Mutating a minibinder against a Gloeothece DUF4327 protein

The target was a DUF4327 domain-containing protein from Gloeothece, possibly a single domain of it.

Target sequence: MTNQVAHPMVKFQRKVTTLVESKVIKSSDSIWKLALLYGDEWSFWKKELLDFGFTMQDPVQEVLLVEAWDEE

Starting binder: HHRRRYREIRRILREAWSNEIRLRMTMSVALDILRMARRTRSLRTKKHLLRIAEDMLRDVEAMPPSPEAERVIRLLRKIIRIIRLMIRILESQ

Co-folded model of the target and the binder:
């Protein structure tokens, strides 16, 4: 049986990609810039990023380079 | 393997990005926060921006001390005071 449940961060990453491609943000911007584009839900995404090993001062480019969000 | 491989890539990228660059980008976001807080009429949005500014301050305070970090800290403290005042005024209406 094929299980194709996407990691929630896949959707997040796709939105970040769209924001960079449409020039709303730059890949060189701080991840903190993303916090301004979210409302109350930012705490959830911030926690996921921290759990993955990011810091908020890292450039957005690092989010774009993630190939897989699974922990294994 | 994916997470471990990804930490390796991030380690390389972190070596390429100095704390000075990170702090300069953080200062840019701090100025955006103030601009947005002044323009929005939404109490909810002002409170969200305040929370972000407070989180940013904590992050910068945890970084190694530097003249750049001190400048960002001073700016964030000023912005936080301003947004808190905006919120108090709006709540009194």
């Amino acid at each position: 049986m094929t299980n194709q449940v996407a990691h929630p961060m896949v959707k997040f990453q796709r939105k970040v990609t769209t924001l960079v491609e449409s020039k709303v943000i730059k890949s060189s911007d701080s991840i903190w810039k993303l916090a301004l584009l979210y409302g109350d839900e930012w705490s959830f995404w911030k926690k996921e990023l921290l759990d993955f090993g990011f810091t908020m001062q890292d450039p957005v480019q690092e989010v774009l380079l993630v190939e897989a969000w699974d922990e294994e | 393997h994916h997470r471990r491989r990804y930490r390796e890539i991030r380690r390389i990228l972190r070596e390429a990005w100095s704390n000075e660059i990170r702090l300069r980008m953080t200062m840019s976001v701090a100025l955006d926060i103030l601009r947005m807080a002044r323009r929005t009429r939404s109490l909810r949005t002002k409170k969200h921006l305040l929370r972000i500014a407070e989180d940013m301050l904590r992050d910068v305070e945890a970084m190694p001390p530097s003249p750049e970090a001190e400048r960002v800290i001073r700016l964030l403290r000023k912005i936080i005071r301003i947004i808190r005042l905006m919120i108090r005024i709006l709540e009194s209406q």

Nothing was measured: all structures and effects on binding were predicted by a model.

The first step was H1E/I9P/D59E. Binder His1 had no steady contact, Ile9 in helix 1 grazed target Leu65, and Asp59 in helix 3 lay against target Trp32. In the modelled complex, the variant reduced affinity, so the starting binder remained the template. Glu59 added a salt bridge to target Lys46 and Pro9 met target Phe52, but the pose shifted and binder Arg10 lost target Phe54. Proline lacks a backbone amide hydrogen and may have distorted helix 1.

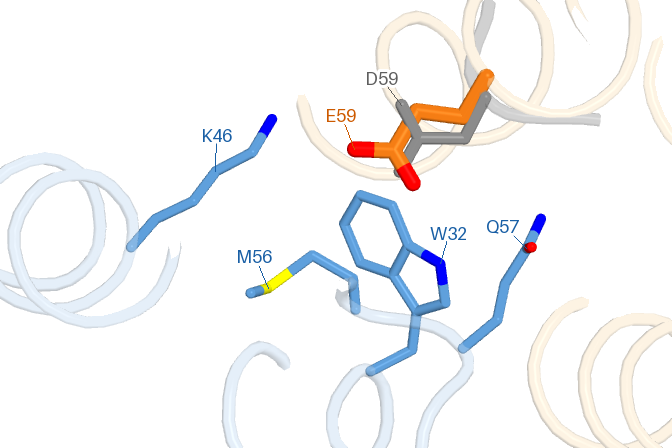
D59E with target Trp32 and Lys46, showing the old side chain in gray, the new in orange and target residues in blue. Dashes in these pictures mark polar contacts in a single prediction; only those that persist from model to model count as bonds in the text.

Next came L13M/M36I/I52V. Binder Leu13 in helix 1 touched target Glu62, Met36 in helix 2 touched target Leu36, and Ile52 in helix 3 sat on target Trp32, Ala35 and Trp42. The thing to know about this set is that it strengthened the predicted interaction, and it became the template. Met13 only brushed Glu62, Ile36 kept its leucine partner, and Val52 gave up Trp42. Compact branched side chains may have suited this hydrophobic patch, though no mutation was isolated.

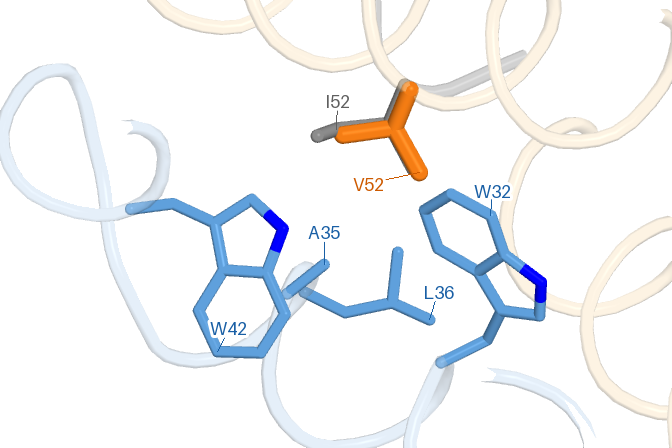
I52V with target Trp32, Ala35, Leu36 and Trp42.

R3P/R22K/D59N changed binder Arg3, which rested on target Phe52; Arg22 in helix 2, which touched target Gln57 and paired with Asp58; and Asp59, on target Trp32. Relative to the template, it seemed in the model to strongly disfavor complex formation. Pro3 left Phe52, Lys22 lost the salt bridge, and Asn59 stayed on Trp32. Losing the long arginine side chains plausibly loosened the interface.

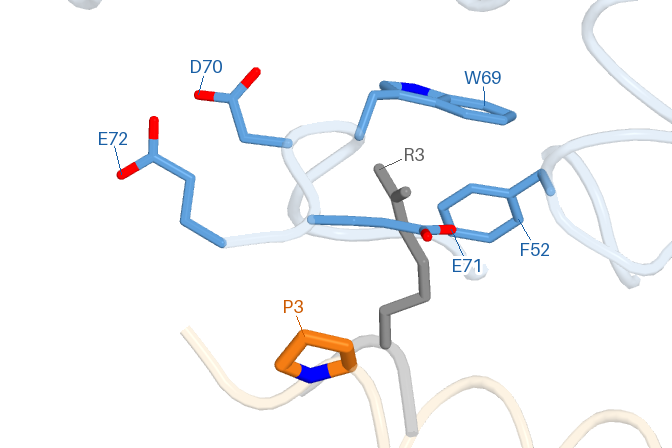
R3P with target Phe52, Asp70 and Glu71.

M25L/S28D/I36M lay within helix 2. Binder Met25 skimmed target Ser28 and Ser30, binder Ser28 had no steady partner, and Ile36 touched target Leu36. The prediction: likely a poorer binder than the template. The mutated positions kept the same contacts, while binder Arg22 lost its bridge to target Asp58. Restoring methionine may have undone part of the earlier gain, but the contacts did not show how.

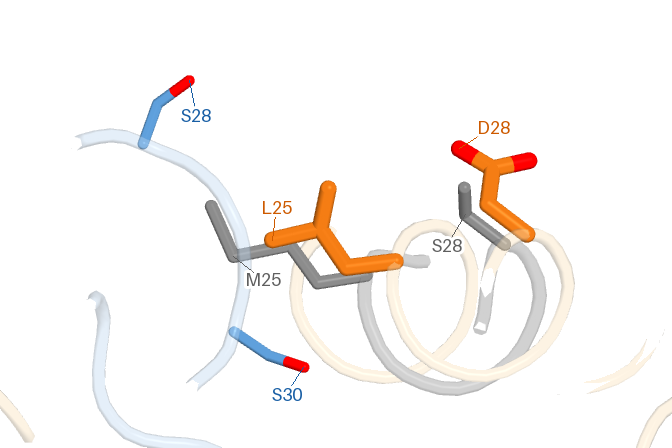
M25L and S28D with target Ser28 and Ser30.

In V29I/V52L/A69V, binder Val29 of helix 2 had nestled among target Trp32, Lys33 and Leu36, Val52 had touched target Trp32 and Ala35, and Ala69 of helix 4 had no steady contact. Our model suggested that the set severely hindered recognition of the target. No reliable complex emerged. Both valines bordered the same tryptophan, so enlarging them together may have crowded it.

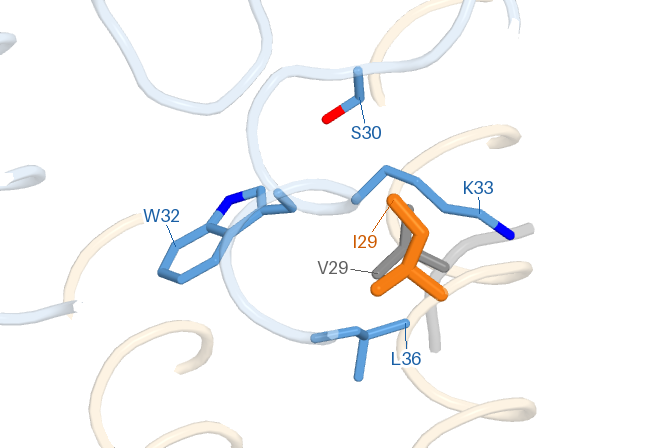
V29I with target Trp32, Lys33 and Leu36.

H48Y/V52M/M56V altered helix 3. Binder His48 hydrogen-bonded to the backbone of target Ala35, Tyr38 and Gly39 and touched Trp42, while binder Val52 and Met56 flanked target Trp32. Against the template, this was predicted to leave a much poorer binder. Tyr48 lost Tyr38 and Trp42, and Val56 stayed on Trp32. Met52 reached target Leu36, but binder Val29 and Ile33 came off it. The larger residues at 48 and 52 probably pushed helix 2 away.

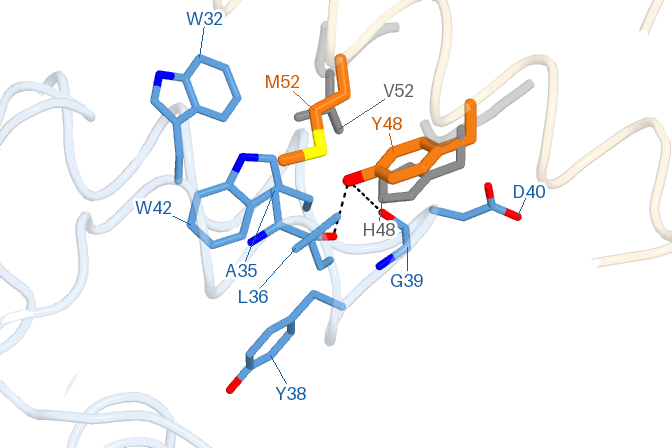
H48Y and V52M with target Trp32, Ala35, Leu36, Tyr38 and Gly39.

Y6M/D32Y/I36L followed. Binder Tyr6 in helix 1 lay on target Phe52 and Val66 and bonded to the Glu62 backbone. In helix 2, Asp32 paired with target Lys33 and Ile36 touched target Leu36. For the complex, the computed change was a steep fall in affinity, with no dependable placement of the binder. Methionine lacked tyrosine's ring and hydroxyl, and Tyr32 could not form a salt bridge; either loss could have mattered.

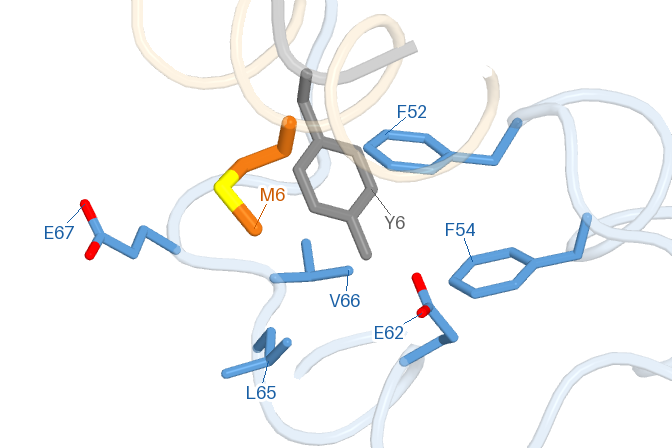
Y6M with target Phe52, Glu62 and Val66.

V29D/L49M/M63L replaced binder Val29, among target Trp32, Lys33 and Leu36; Leu49 in helix 3, just reaching target Leu36; and loop residue Met63, just reaching target Gln57. The main finding was a greatly weakened predicted interaction. Asp29 bonded to target Ser30 and paired with Lys33 but left Leu36, which Met49 now pressed against. Leu63 had no steady partner, and binder His48 lost some of its hold on target Tyr38 and Gly39. The new polar contacts probably did not repay the cost of placing a charge in a hydrophobic site.

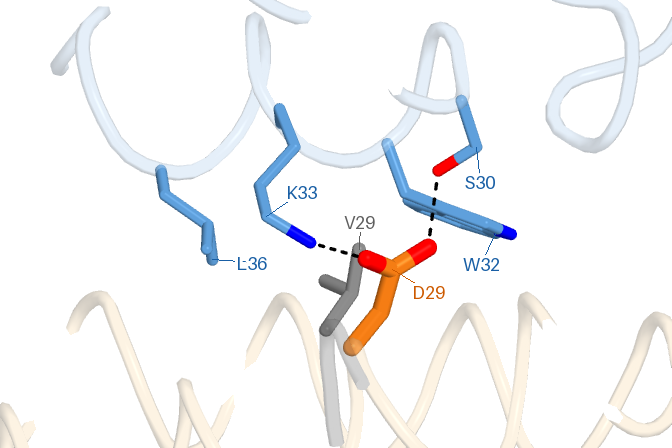
V29D with target Ser30, Trp32, Lys33 and Leu36.

R3L/V29L/D59F involved binder Arg3, on target Phe52, and Val29 and Asp59, both on target Trp32. Compared with the template, the modelled variant appeared to disfavor association heavily. Its position on the target was uncertain. Extra hydrophobic bulk around Trp32 may again have found no room, although the arginine was lost too.

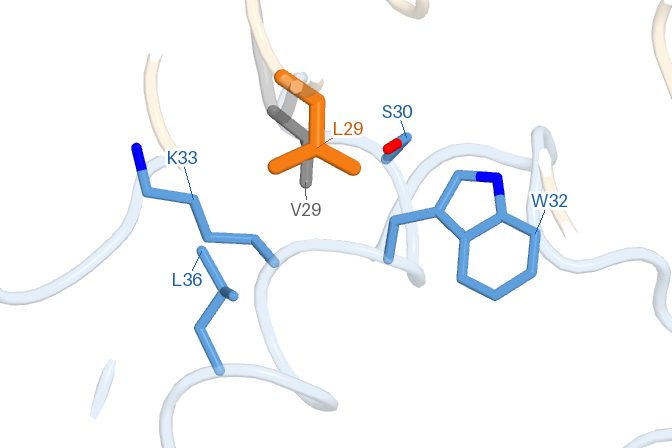
V29L with target Trp32, Lys33 and Leu36.

M13Q/R38F/D59E changed binder Met13, lightly touching target Glu62; Arg38 in helix 2, with no steady partner; and Asp59, on target Trp32. The computed verdict: probably a weaker binder than the template. Contacts were essentially unchanged and did not explain the decline. This time Glu59 formed no bridge to target Lys46.

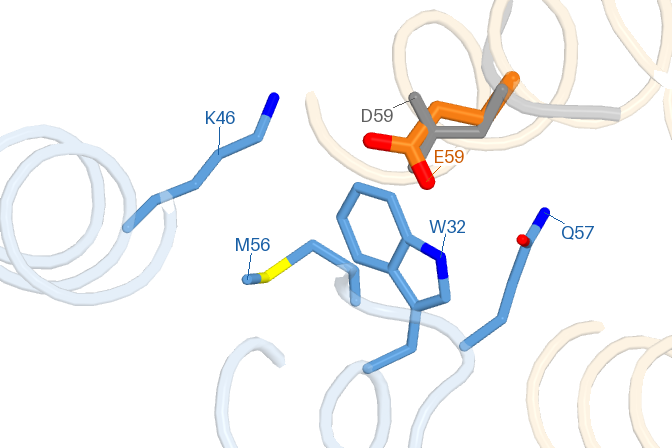
D59E with target Trp32 and Lys46.

V29W/I36V/H48M acted on binder Val29 and Ile36, which shared target Leu36, and His48, which held the backbone at target Ala35, Tyr38 and Gly39. The model indicated that recognition was badly impaired, and it found no convincing arrangement. Tryptophan was likely too large for position 29, and methionine could not reproduce histidine's hydrogen bonds.

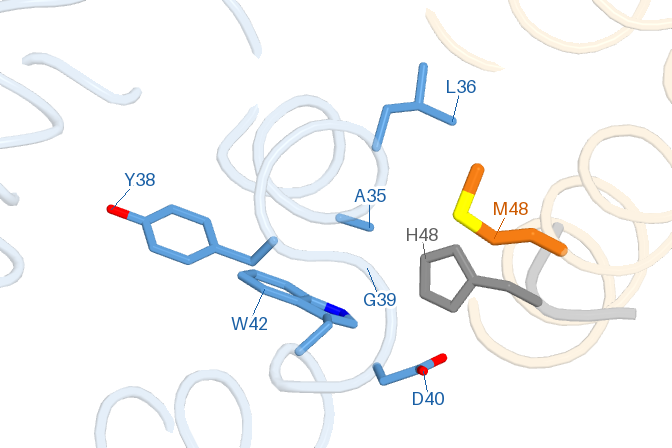
H48M with target Ala35, Tyr38, Gly39 and Trp42.

R3H/D32E/D55Y took binder Arg3, on target Phe52; Asp32, paired with target Lys33; and Asp55 in helix 3, on target Trp32. Set against the template, it was expected to give a far poorer binder. The complex could not be modelled with confidence. Glu32 preserved the charge but lengthened the side chain, while Tyr55 may have crowded Trp32 and removed an acid near target Lys46.

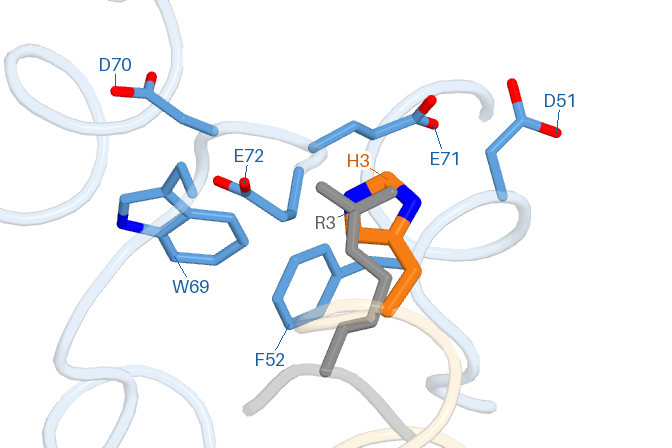
R3H with target Asp51, Phe52 and Glu71.

R44Y/R51H/V52Y returned to helix 3, where binder Arg44 and Arg51 both paired with target Asp40, and Val52 touched target Trp32 and Ala35. In the complex, this was predicted to be a strongly affinity-reducing change. No trustworthy binding mode remained. Removing both positive charges around Asp40 and putting a ring in valine's place were each plausible causes.

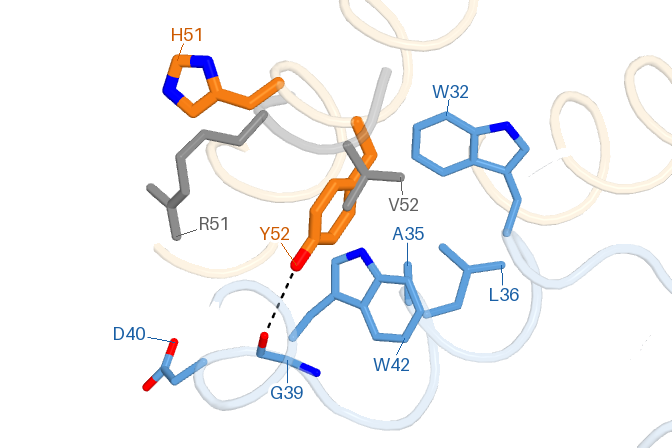
V52Y and R51H with target Trp32, Ala35 and Asp40.

W17Y/T26D/L85I came next. Binder Trp17, in the loop after helix 1, had no steady contact in this template, nor did Leu85 in helix 4; Thr26 in helix 2 grazed target Gln57. The point to note was that the set strengthened the modelled interaction, and it became the template. Tyr17 settled on target Pro59, Asp26 hydrogen-bonded to Gln57, and Ile85 stayed clear of the target. Binder Met25 gained target Ser30, although Arg22 lost its bridge to target Asp58. Aromatic rings sit well on proline and carboxylates accept bonds from amides, so either new contact may have helped.

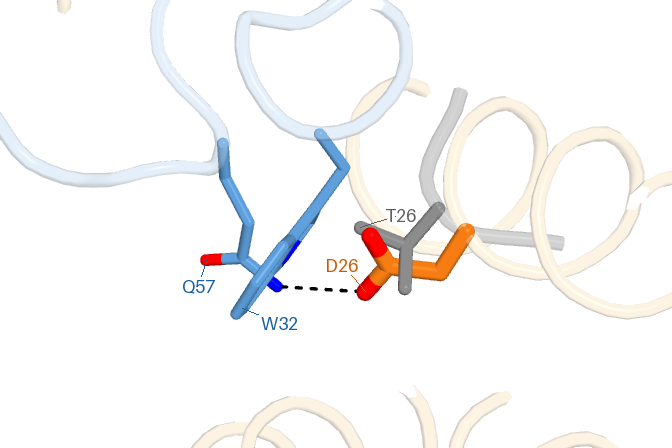
T26D with target Trp32 and Gln57.

H2Y/R3H/R51Y changed binder His2, on target Ala68; Arg3, which now paired with target Glu71 as well as touching Phe52; and Arg51, paired with target Asp40. Relative to the new template, it seemed by prediction to greatly disfavor complex formation. Tyr2 added target Glu67 and His3 added target Asp70, but both salt bridges vanished and binder His48 lost target Tyr38. Ring contacts apparently could not replace charge pairing on this acidic surface.

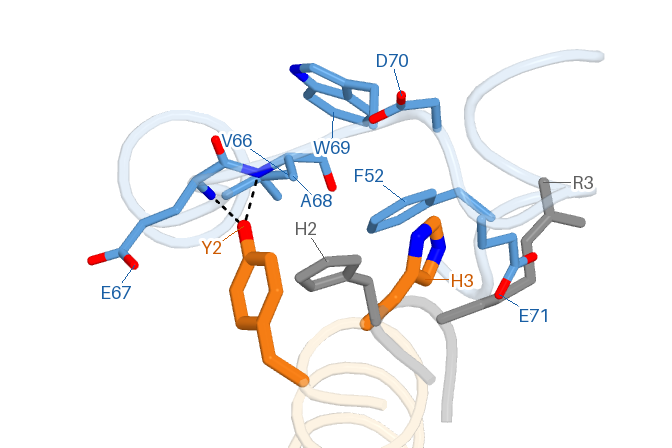
R3H and H2Y with target Phe52, Glu67, Ala68 and Glu71.

R14K/Y17F/R22E concerned binder Arg14 in helix 1, which bonded to the target Gly53 backbone, touched Thr55 and paired with Asp58; Tyr17, on target Pro59; and Arg22, on target Gln57. The modelled result: likely a far poorer binder than the template. Lys14 kept only the salt bridge, Phe17 slipped off Pro59, and Glu22 stayed on Gln57. Binder Arg3 and Arg7 also lost polar contacts. Lysine probably could not span the same partners as arginine's broad guanidinium group, and Glu22 may have been repelled by target Asp58.

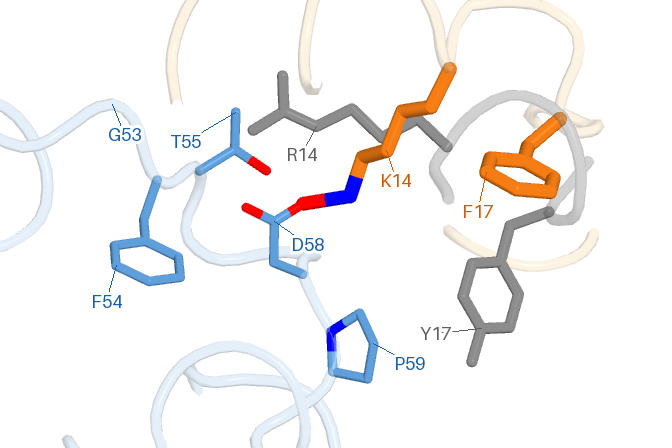
R14K and Y17F with target Gly53, Thr55, Asp58 and Pro59.

Y6H/I36V/D55R replaced binder Tyr6, on target Phe52 and Val66 and now bonded to the Glu67 backbone; Ile36, on target Leu36; and Asp55, on target Trp32 and paired with Lys46. Our model suggested that it sharply hindered recognition, leaving the binder's placement unresolved. Arg55 would have set a positive charge against Lys46, and the smaller His6 and Val36 may have fallen short of their partners.

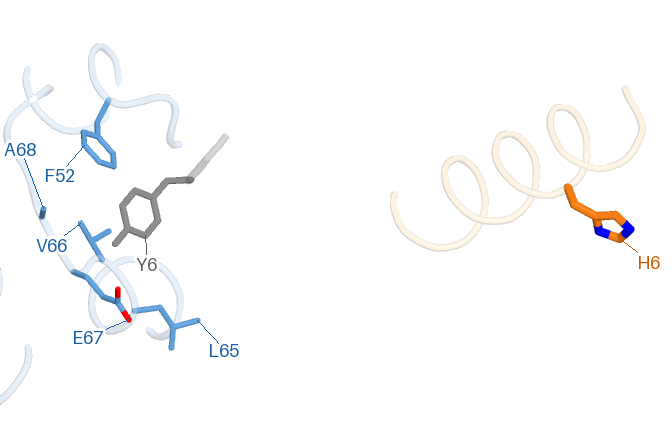
Y6H, with the variant overlaid on the earlier design's pose, beside target Phe52, Val66 and Glu67.

The best design carried L13M/M36I/I52V and W17Y/T26D/L85I. It was predicted to bind far better than the starting binder, with a confidently modelled interface.

Final binder: HHRRRYREIRRIMREAYSNEIRLRMDMSVALDILRIARRTRSLRTKKHLLRVAEDMLRDVEAMPPSPEAERVIRLLRKIIRIIRIMIRILESQ

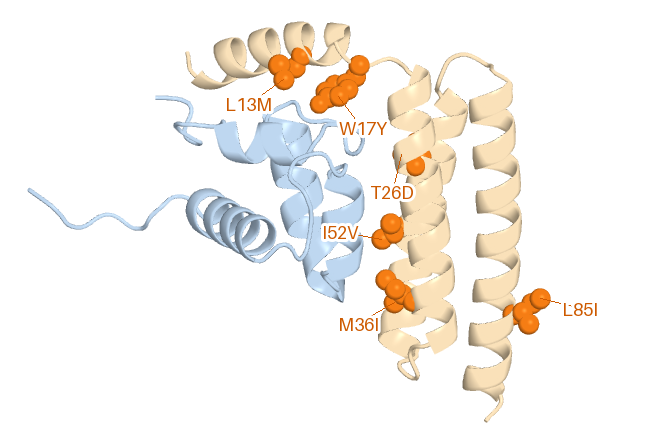
The final complex, with the target in pale blue, the binder in pale orange and side chains that differ from the start as orange spheres.

Because mutations always came in groups, the preferences at single positions were inferences. Around target Trp32, Ala35 and Leu36, the predictions favored compact hydrophobic residues at binder Val29, Ile36 and Val52, supported by Ile33 and Met56. They favored binder His48 against the backbone near target Tyr38, Tyr6 on target Phe52 and Val66, Tyr17 on target Pro59, and a hydrogen-bond acceptor, Asp26, at target Gln57.

The predictions also favored matched charges around these sites: binder Arg3 for target Glu71, Arg14 for target Asp58, Arg44 and Arg51 for target Asp40, and binder Asp32 and Asp55 for target Lys33 and Lys46. Binder Arg7 and Arg10, never mutated, held the target backbone from Asp51 to Gly53. They disfavored sets that added bulk at binder positions 29 or 52, put a charge at 29, introduced proline into helix 1, or replaced Tyr6, His48 or the charge-paired residues, even when new contacts appeared.